The target is a winged helix DNA-binding domain-containing protein, or possibly one domain of it: MPELPELNPVIHGKLRLALLSLLSGVDEAEFTWLRSRTGSTDGNLGAQLMKLEEAGYVTVEKRFVQRKPQTLYRMTEAGRAALTEYVQALKQLLGGAIVS

The starting binder is an antibody Fv: VH: DVQLQESGPSLVKPSQTLSLTCSVTGDSITSGPWSWIRKFPGNRLEYMGYVISLGSTYYNPSLKSRISITRDTSKNQYYLDLNSVTTEDTATYYCANGTLKYWGQGTLVTVSA VL: DIVLTQSPATLSVTPGNSVSLSCRASQSVRKVLHWYQQKSHESPRLLIKYADELVSGIPSRFSGSGSGTDFTLSINSVETEDFGMYFCQQGRSLPLTFGGGTKLEIK

A model of the two together, with the target as the first chain:
């Protein structure tokens, strides 16, 4: 029996995977845009983005636009590589059931 | 709390391979990128590269023909191999997590005939 | 590579006075600029992340500012334990790079 691939535990979470997927399609994203796309509460979204930042998969920039605070997130190069690995591992995990 | 500890030889001869181990406790090495950094005499720091959860790597282009970073998830360790060393590779070598928040204590490696 | 230039190379200060350390980047790093302290025979200690966010456990006399290419680390009322090396580090682009350091020493 082939050994099953290990899935990255930081990425293997419903909201964190969705966030990295969304960030992979843009250069950067506002907190409010991510909230609207995921339908998450502010508290849960903030906590999940913090986990991604602590792992080094996103960076955070706080700035002001028209005197209003804005928080921007960007996927790092390491985050993009880790998402790619995760997808490859997931394909391998599912390959006997789906790919063949 | 995450803790990192470097280990390996303190003296390496020119043309040999410098090999170091980083032992990680308090977190799984599958959770993020894990980095190597070195500090030369004269206080210049150089980012060497990282390995991430399934073995993908980034290497500083200045080192990419000589450097290899690997891991062993069962031991929760990751490794640095630097080939064909010269005296210019004498430095204190650090392991660190991906955000460079947690660092090992550092190990001085001297390259000398 | 993004080059970080720190100035001054050495800064002599009497304890109780305040100081500012400069870091300038060769191209914009937005706010992805971090500050470290390194004392003799120790590993680097993260003080400030993202230009201005104080790390938990770091004394409030440390603060950071800046965005883009021009960054400052400030130490209000320097204490004797603050003497040592200070490095900035950019996290915007690989390879990650560090400044050459500023040595803070007793006057």
């Amino acid at each position: 029996m082939p050994e099953l691939p290990e899935l990255n535990p930081v990425i293997h979470g419903k909201l964190r995977l969705a966030l990295l997927s969304l960030l992979s399609g843009v250069d950067e994203a506002e907190f409010t845009w991510l909230r609207s796309r995921t339908g998450s509460t502010d508290g849960n979204l903030g906590a999940q983005l913090m986990k991604l930042e602590e792992a080094g998969y996103v960076t955070v920039e706080k700035r002001f636009v028209q005197r209003k605070p804005q928080t921007l997130y960007r996927m790092t190069e390491a985050g993009r590589a880790a998402l790619t690995e995760y997808v490859q591992a997931l394909k391998q995990l599912l390959g006997g059931a789906i790919v063949s | 709390d995450v803790q990192l500890q470097e280990s390996g030889p303190s003296l390496v001869k020119p043309s040999q391979t410098l090999s170091l181990t980083c032992s990680v406790t308090g977190d799984s090495i599958t959770s993020g990128p894990w980095s190597w950094i070195r500090k030369f005499p004269g206080n210049r720091l150089e980012y060497m590269g990282y390995v991430i959860s399934l073995g993908s790597t980034y290497y500083n282009p200045s080192l990419k023909s000589r450097i290899s970073i690997t891991r062993d998830t069962s031991k929760n360790q990751y490794y640095l191999d630097l080939n064909s060393v010269t005296t210019e590779d004498t430095a204190t070598y650090y392991c660190a997590n991906g955000t460079l928040k947690y660092w090992g204590q550092g190990t001085l490696v001297t390259v000398s005939a | 590579d993004i080059v970080l230039t720190q100035s001054p190379a050495t800064l002599s200060v009497t304890p109780g006075n305040s100081v500012s350390l400069s870091c300038r980047a060769s191209q914009s790093v937005r706010k992805v600029l971090h500050w470290y302290q390194q004392k003799s025979h120790e590993s680097p200690r993260l003080l400030i992340k993202y230009a201005d966010e104080l790390v938990s456990g770091i004394p409030s006399r440390f603060s950071g500012s800046g965005s883009g290419t021009d960054f400052t680390l400030s130490i209000n009322s320097v204490e004797t334990e603050d003497f040592g090396m200070y490095f900035c580090q950019q996290g915007r682009s690989l390879p990650l790079t560090f400044g050459g350091g500023t040595k803070l020493e007793i006057k």

Numbering runs sequentially along each chain, not by an antibody scheme. The heavy chain sits against target helix residues E54 and A78 to E85, and loop residues E6, N8 and Y57. The light chain covers the target's T59 to K62 strand and reaches its E28, E53 and E77. All structures and outcomes here are computed, not measured.

The first design makes heavy-chain P33->L and light-chain Y50->F, and its predicted grip on the target loosens sharply. In the starting binder, P33 rests on target Y57, while Y50 hydrogen-bonds to target E53 and lies against T59 and V60. Phenylalanine lacks the hydroxyl for that bond, but the variant has no reliable pose and either change could be responsible.

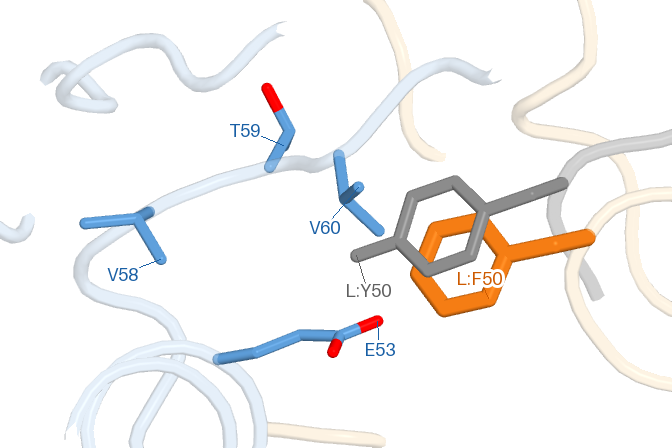
Light-chain Y50->F beside target E53, T59 and V60, with the old side chain gray, the new one orange and target residues blue. Here and below, any dashes link polar atoms that lie close in one sampled model; some don't hold up in repeat predictions, and the text doesn't count them.

With heavy-chain I52->M applied, predicted binding is roughly maintained. Isoleucine packs against target A81, A82 and E85. The longer, flexible methionine gives up A81 and reaches Y57 and A78, apparently an even trade. The starting binder remains the incumbent.

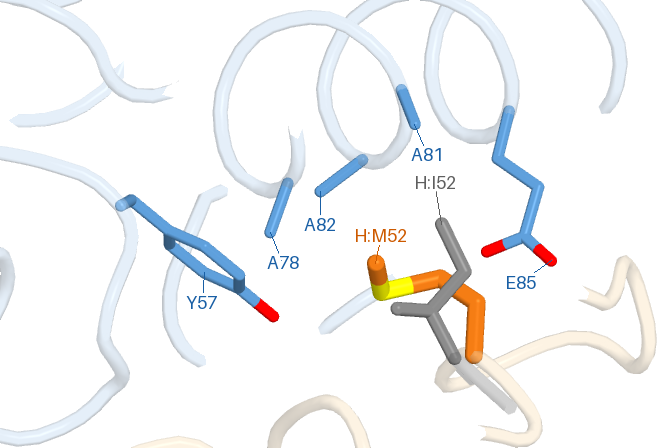
Heavy-chain I52->M among target Y57, A78, A81, A82 and E85.

With light-chain Y50->A in place, the binder is predicted to underperform the incumbent by a wide margin. A methyl group can replace neither the hydrogen bond to target E53 nor the ring's packing on the strand, which probably explains why no dependable pose emerges.

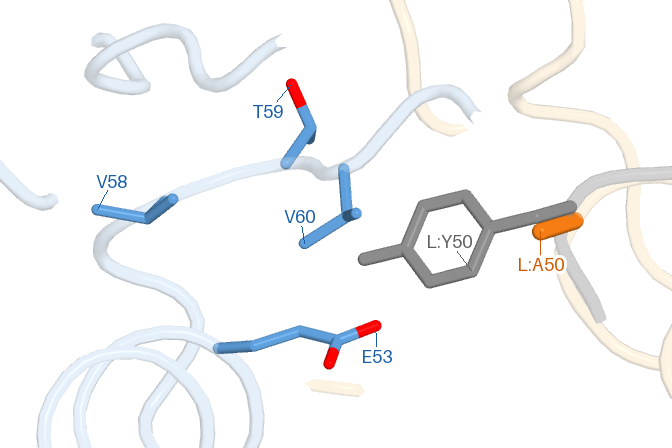
Light-chain Y50->A near target E53, T59 and V60.

The modelled grip of the light-chain Y50->G variant is also far looser. Removing the side chain again leaves the placement uncertain, supporting the idea that this tyrosine anchors the light chain.

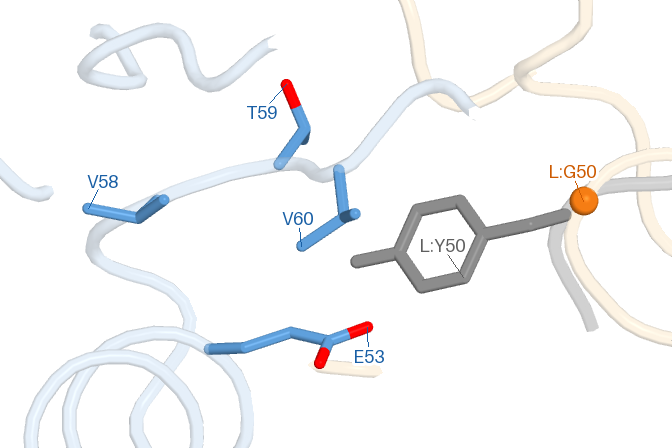
Light-chain Y50->G near target E53, T59 and V60.

With heavy-chain S31->T and T99->N applied, binding is expected to be enhanced. T31 keeps the backbone hydrogen bond to target Y57 and, with its extra methyl, packs on P9 and V10. N99 touches target E54 as threonine did, and heavy-chain G32 gains a backbone bond to Y57. The pair shares the credit and becomes the incumbent.

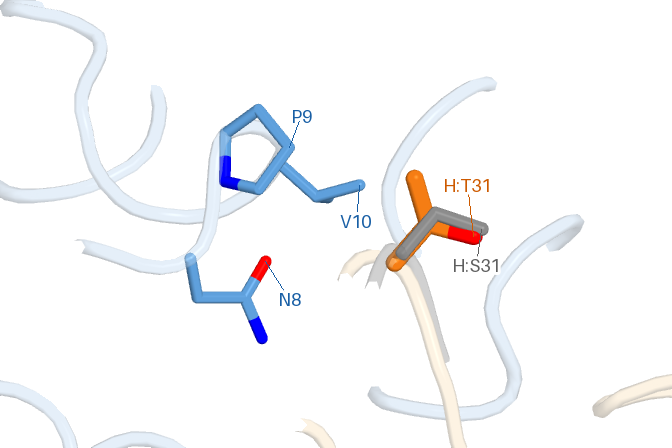
Heavy-chain S31->T beside target N8, P9 and V10.

With heavy-chain G55->N and light-chain R30->K and Y50->W, the binder falls far behind the incumbent in prediction. G55 normally bonds to target E85 through its backbone, R30 forms salt bridges with target E28 and E61, and Y50 bonds to target E53. Without a trustworthy pose, the shorter lysine, bulkier tryptophan and lost glycine all remain suspects.

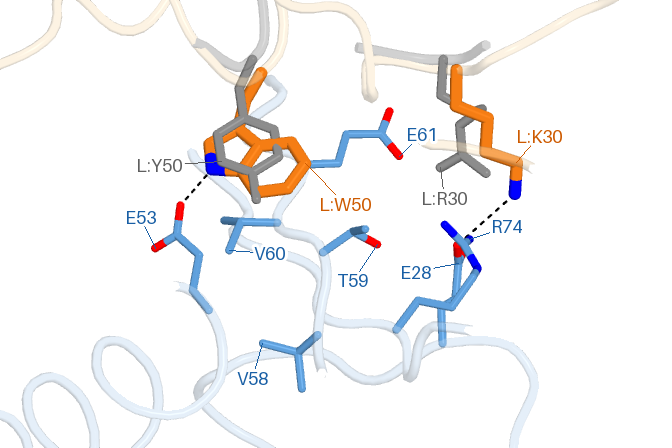
Light-chain Y50->W and R30->K with target E28, E53, T59, V60 and E61.

The predicted grip of the heavy-chain T31->Y and G55->K variant loosens. Y31 still meets target P9 and V10 but loses the bond to Y57. K55 makes no lasting contact despite the acidic target E85 nearby, and the backbone bonds from heavy-chain 54 and 55 to E85 disappear. That loop may need glycine's flexibility, though neither change is tested alone.

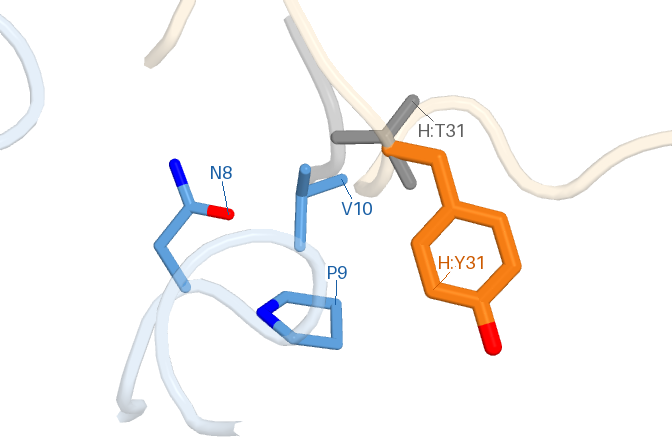
Heavy-chain T31->Y beside target N8, P9 and V10.

With heavy-chain I52->F and N99->V and light-chain R30->K applied, modelled binding is greatly reduced. These positions previously met the target's A81 to E85 helix, E54, and the E28/E61 pair, respectively. A rigid ring may fit poorly against the helix, but the pose is too uncertain to assign a cause.

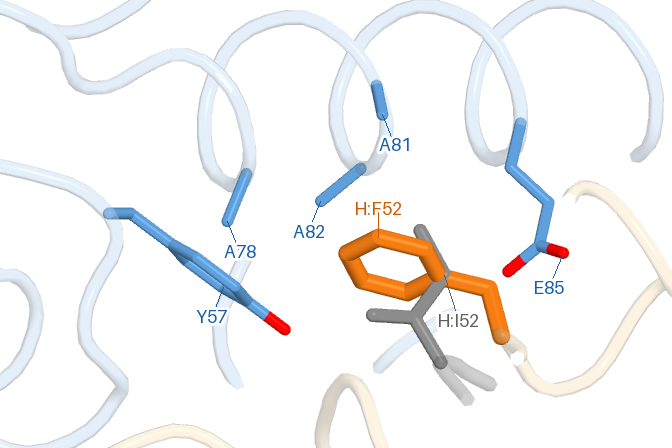
Heavy-chain I52->F among target Y57, A78, A81, A82 and E85.

With light-chain G91->F in place, the binder is predicted to outperform the incumbent. Glycine only grazes target T59, whereas phenylalanine packs against it, plausibly filling spare room. The change is carried forward, even though the salt bridge from light-chain E53 to target K62 is lost.

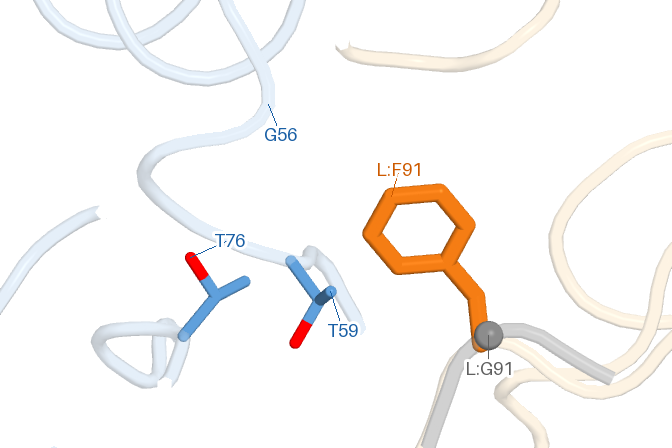
Light-chain G91->F near target G56, T59 and T76.

The computed grip of the heavy-chain I52->H variant loosens drastically. Histidine touches target Y57 and A82 but leaves A81 and E85, and heavy-chain T31 and G32 lose their backbone bonds to Y57. New polar contacts with target E6 and N8 do not compensate. A polar ring seems ill suited to this alanine-rich surface.

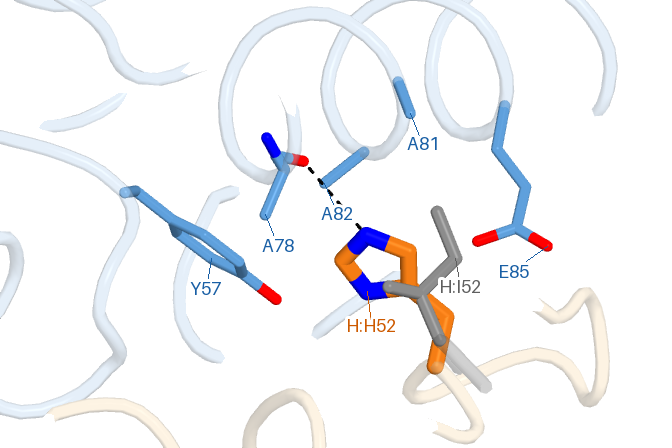
Heavy-chain I52->H among target Y57, A78, A81, A82 and E85.

With heavy-chain I52->L applied, predicted binding is enhanced. Leucine covers the same target A81, A82 and E85, while heavy-chain S53 gains a backbone bond to E85 and L54 packs on A89. Moving the side-chain branch outward may let the loop settle better on the helix. Light-chain F91 loses its packing on target T59, yet this design becomes the incumbent.

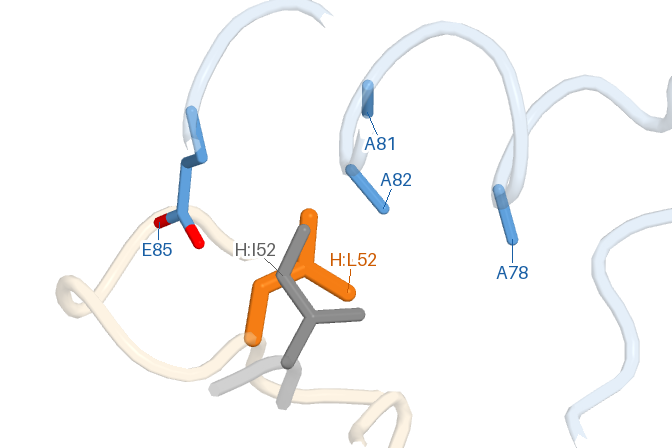
Heavy-chain I52->L against target A78, A81, A82 and E85.

With heavy-chain Y50->F and L54->I in place, the binder is expected to underperform the incumbent. F50 still packs on target A78, while I54 keeps E85 and exchanges A89 for E6. Heavy-chain G32 loses its bond to target Y57. These modest shifts do not clearly explain the decline.

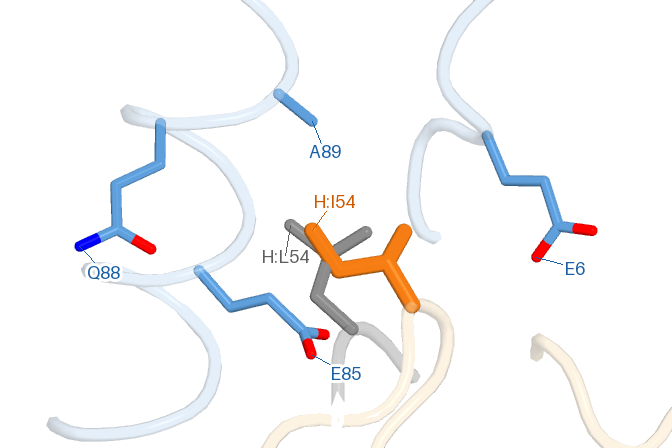
Heavy-chain L54->I near target E6, E85, Q88 and A89.

Combining heavy-chain L52->M with light-chain R92->Y and S93->Y loosens the modelled grip. Y92 keeps the packing on target R74 and removes a like-charge pairing, while Y93 finds no stable partner. M52 trades target A81 and E85 for Y57, and heavy-chain S53 stops bonding to E85. Giving up leucine's fit is a plausible cause, but it is not isolated.

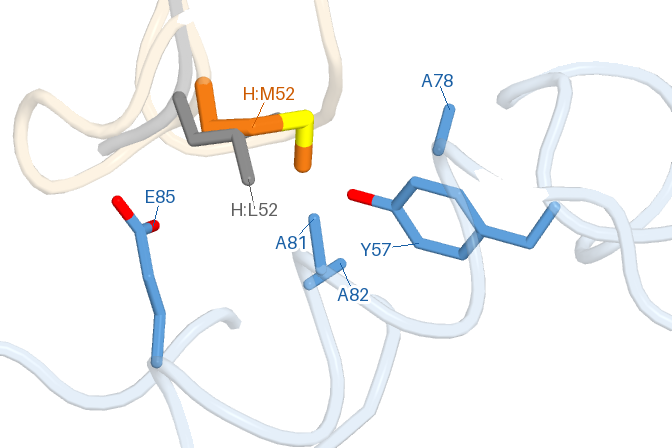
Heavy-chain L52->M among target Y57, A78, A81, A82 and E85.

With heavy-chain T31->S and P33->A and light-chain L96->Y applied, binding is predicted to improve. The restored S31 gives up its bond to target Y57 and only brushes V10 and A55. A33 swaps proline's packing on Y57 for a bond to the backbone of target A55, plausibly using the amide hydrogen that proline lacks. Heavy-chain T30 now packs on target P9, and N99 bonds to target E53. Position 96 has no consistent target contact before or after. All three changes enter the incumbent, their separate contributions unknown.

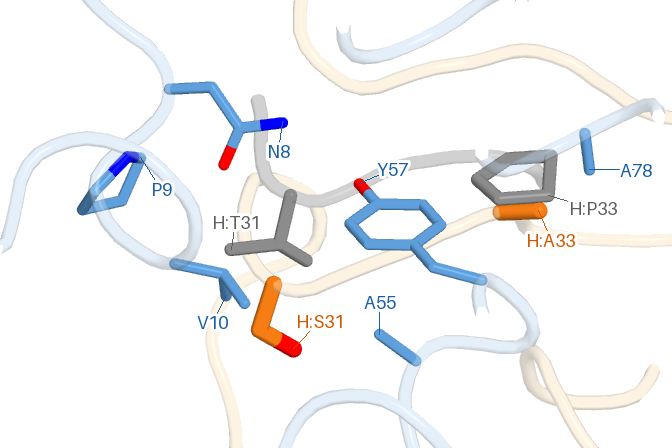
Heavy-chain T31->S and P33->A with target P9, V10, A55 and Y57.

With light-chain S93->Y alone, the binder roughly matches the incumbent in prediction. Serine skims target E77, and tyrosine holds no contact, so the added bulk appears to buy nothing. The incumbent stays.

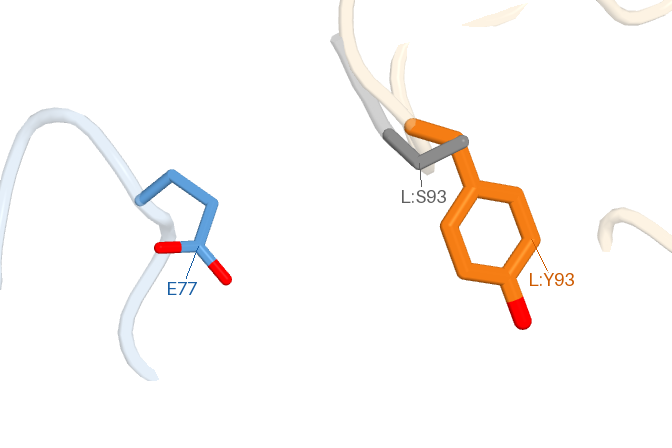
Light-chain S93->Y near target E77.

The predicted grip of the heavy-chain S31->D, A33->T and G98->V variant loosens severely. D31 packs on target P9, but T33 loses the backbone bond to A55, and V98, like glycine, makes only glancing contact. Heavy-chain N99 loses its bond to target E53. Branched side chains may distort these loops, though the added negative charge could also matter.

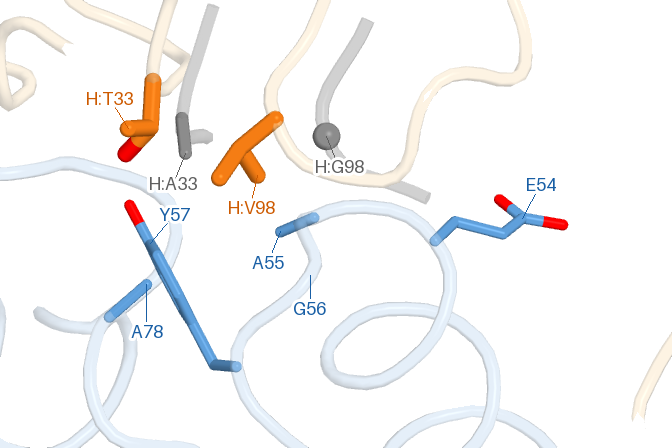
Heavy-chain G98->V and A33->T near target E54, A55, G56 and Y57.

The best design carries heavy-chain P33->A, I52->L and T99->N with light-chain G91->F and L96->Y. It has a confidently modelled interface and is predicted to bind far better than the starting binder: VH: DVQLQESGPSLVKPSQTLSLTCSVTGDSITSGAWSWIRKFPGNRLEYMGYVLSLGSTYYNPSLKSRISITRDTSKNQYYLDLNSVTTEDTATYYCANGNLKYWGQGTLVTVSA VL: DIVLTQSPATLSVTPGNSVSLSCRASQSVRKVLHWYQQKSHESPRLLIKYADELVSGIPSRFSGSGSGTDFTLSINSVETEDFGMYFCQQFRSLPYTFGGGTKLEIK

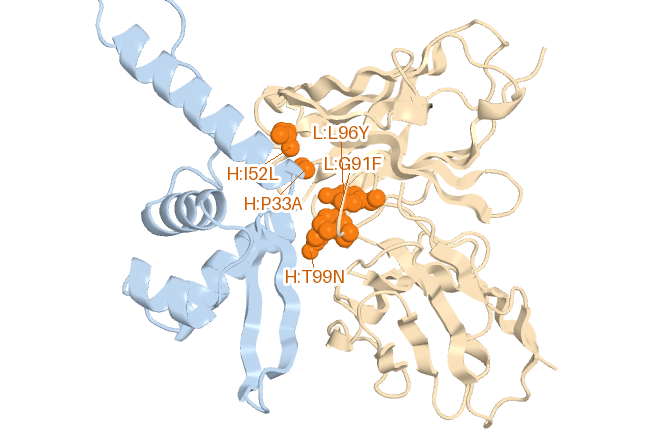
The final complex, with the target pale blue, the binder pale orange and side chains that differ from the start as orange spheres.

For this target, the predictions favor tyrosine at light-chain 50, bonding to target E53 and covering T59 and V60, and phenylalanine over glycine at light-chain 91. At heavy-chain 52 they favor an aliphatic side chain against target A81 and A82, with leucine the best tried. Support is less direct for alanine at heavy-chain 33 beside target A55, asparagine at heavy-chain 99 by target E53 and E54, the heavy-chain L54, G55 and S56 loop around target E85, and light-chain R30 between target E28 and E61. They argue against shrinking light-chain Y50, placing rings at heavy-chain 52 and, more tentatively, adding bulk at heavy-chain 33, 55 or 98.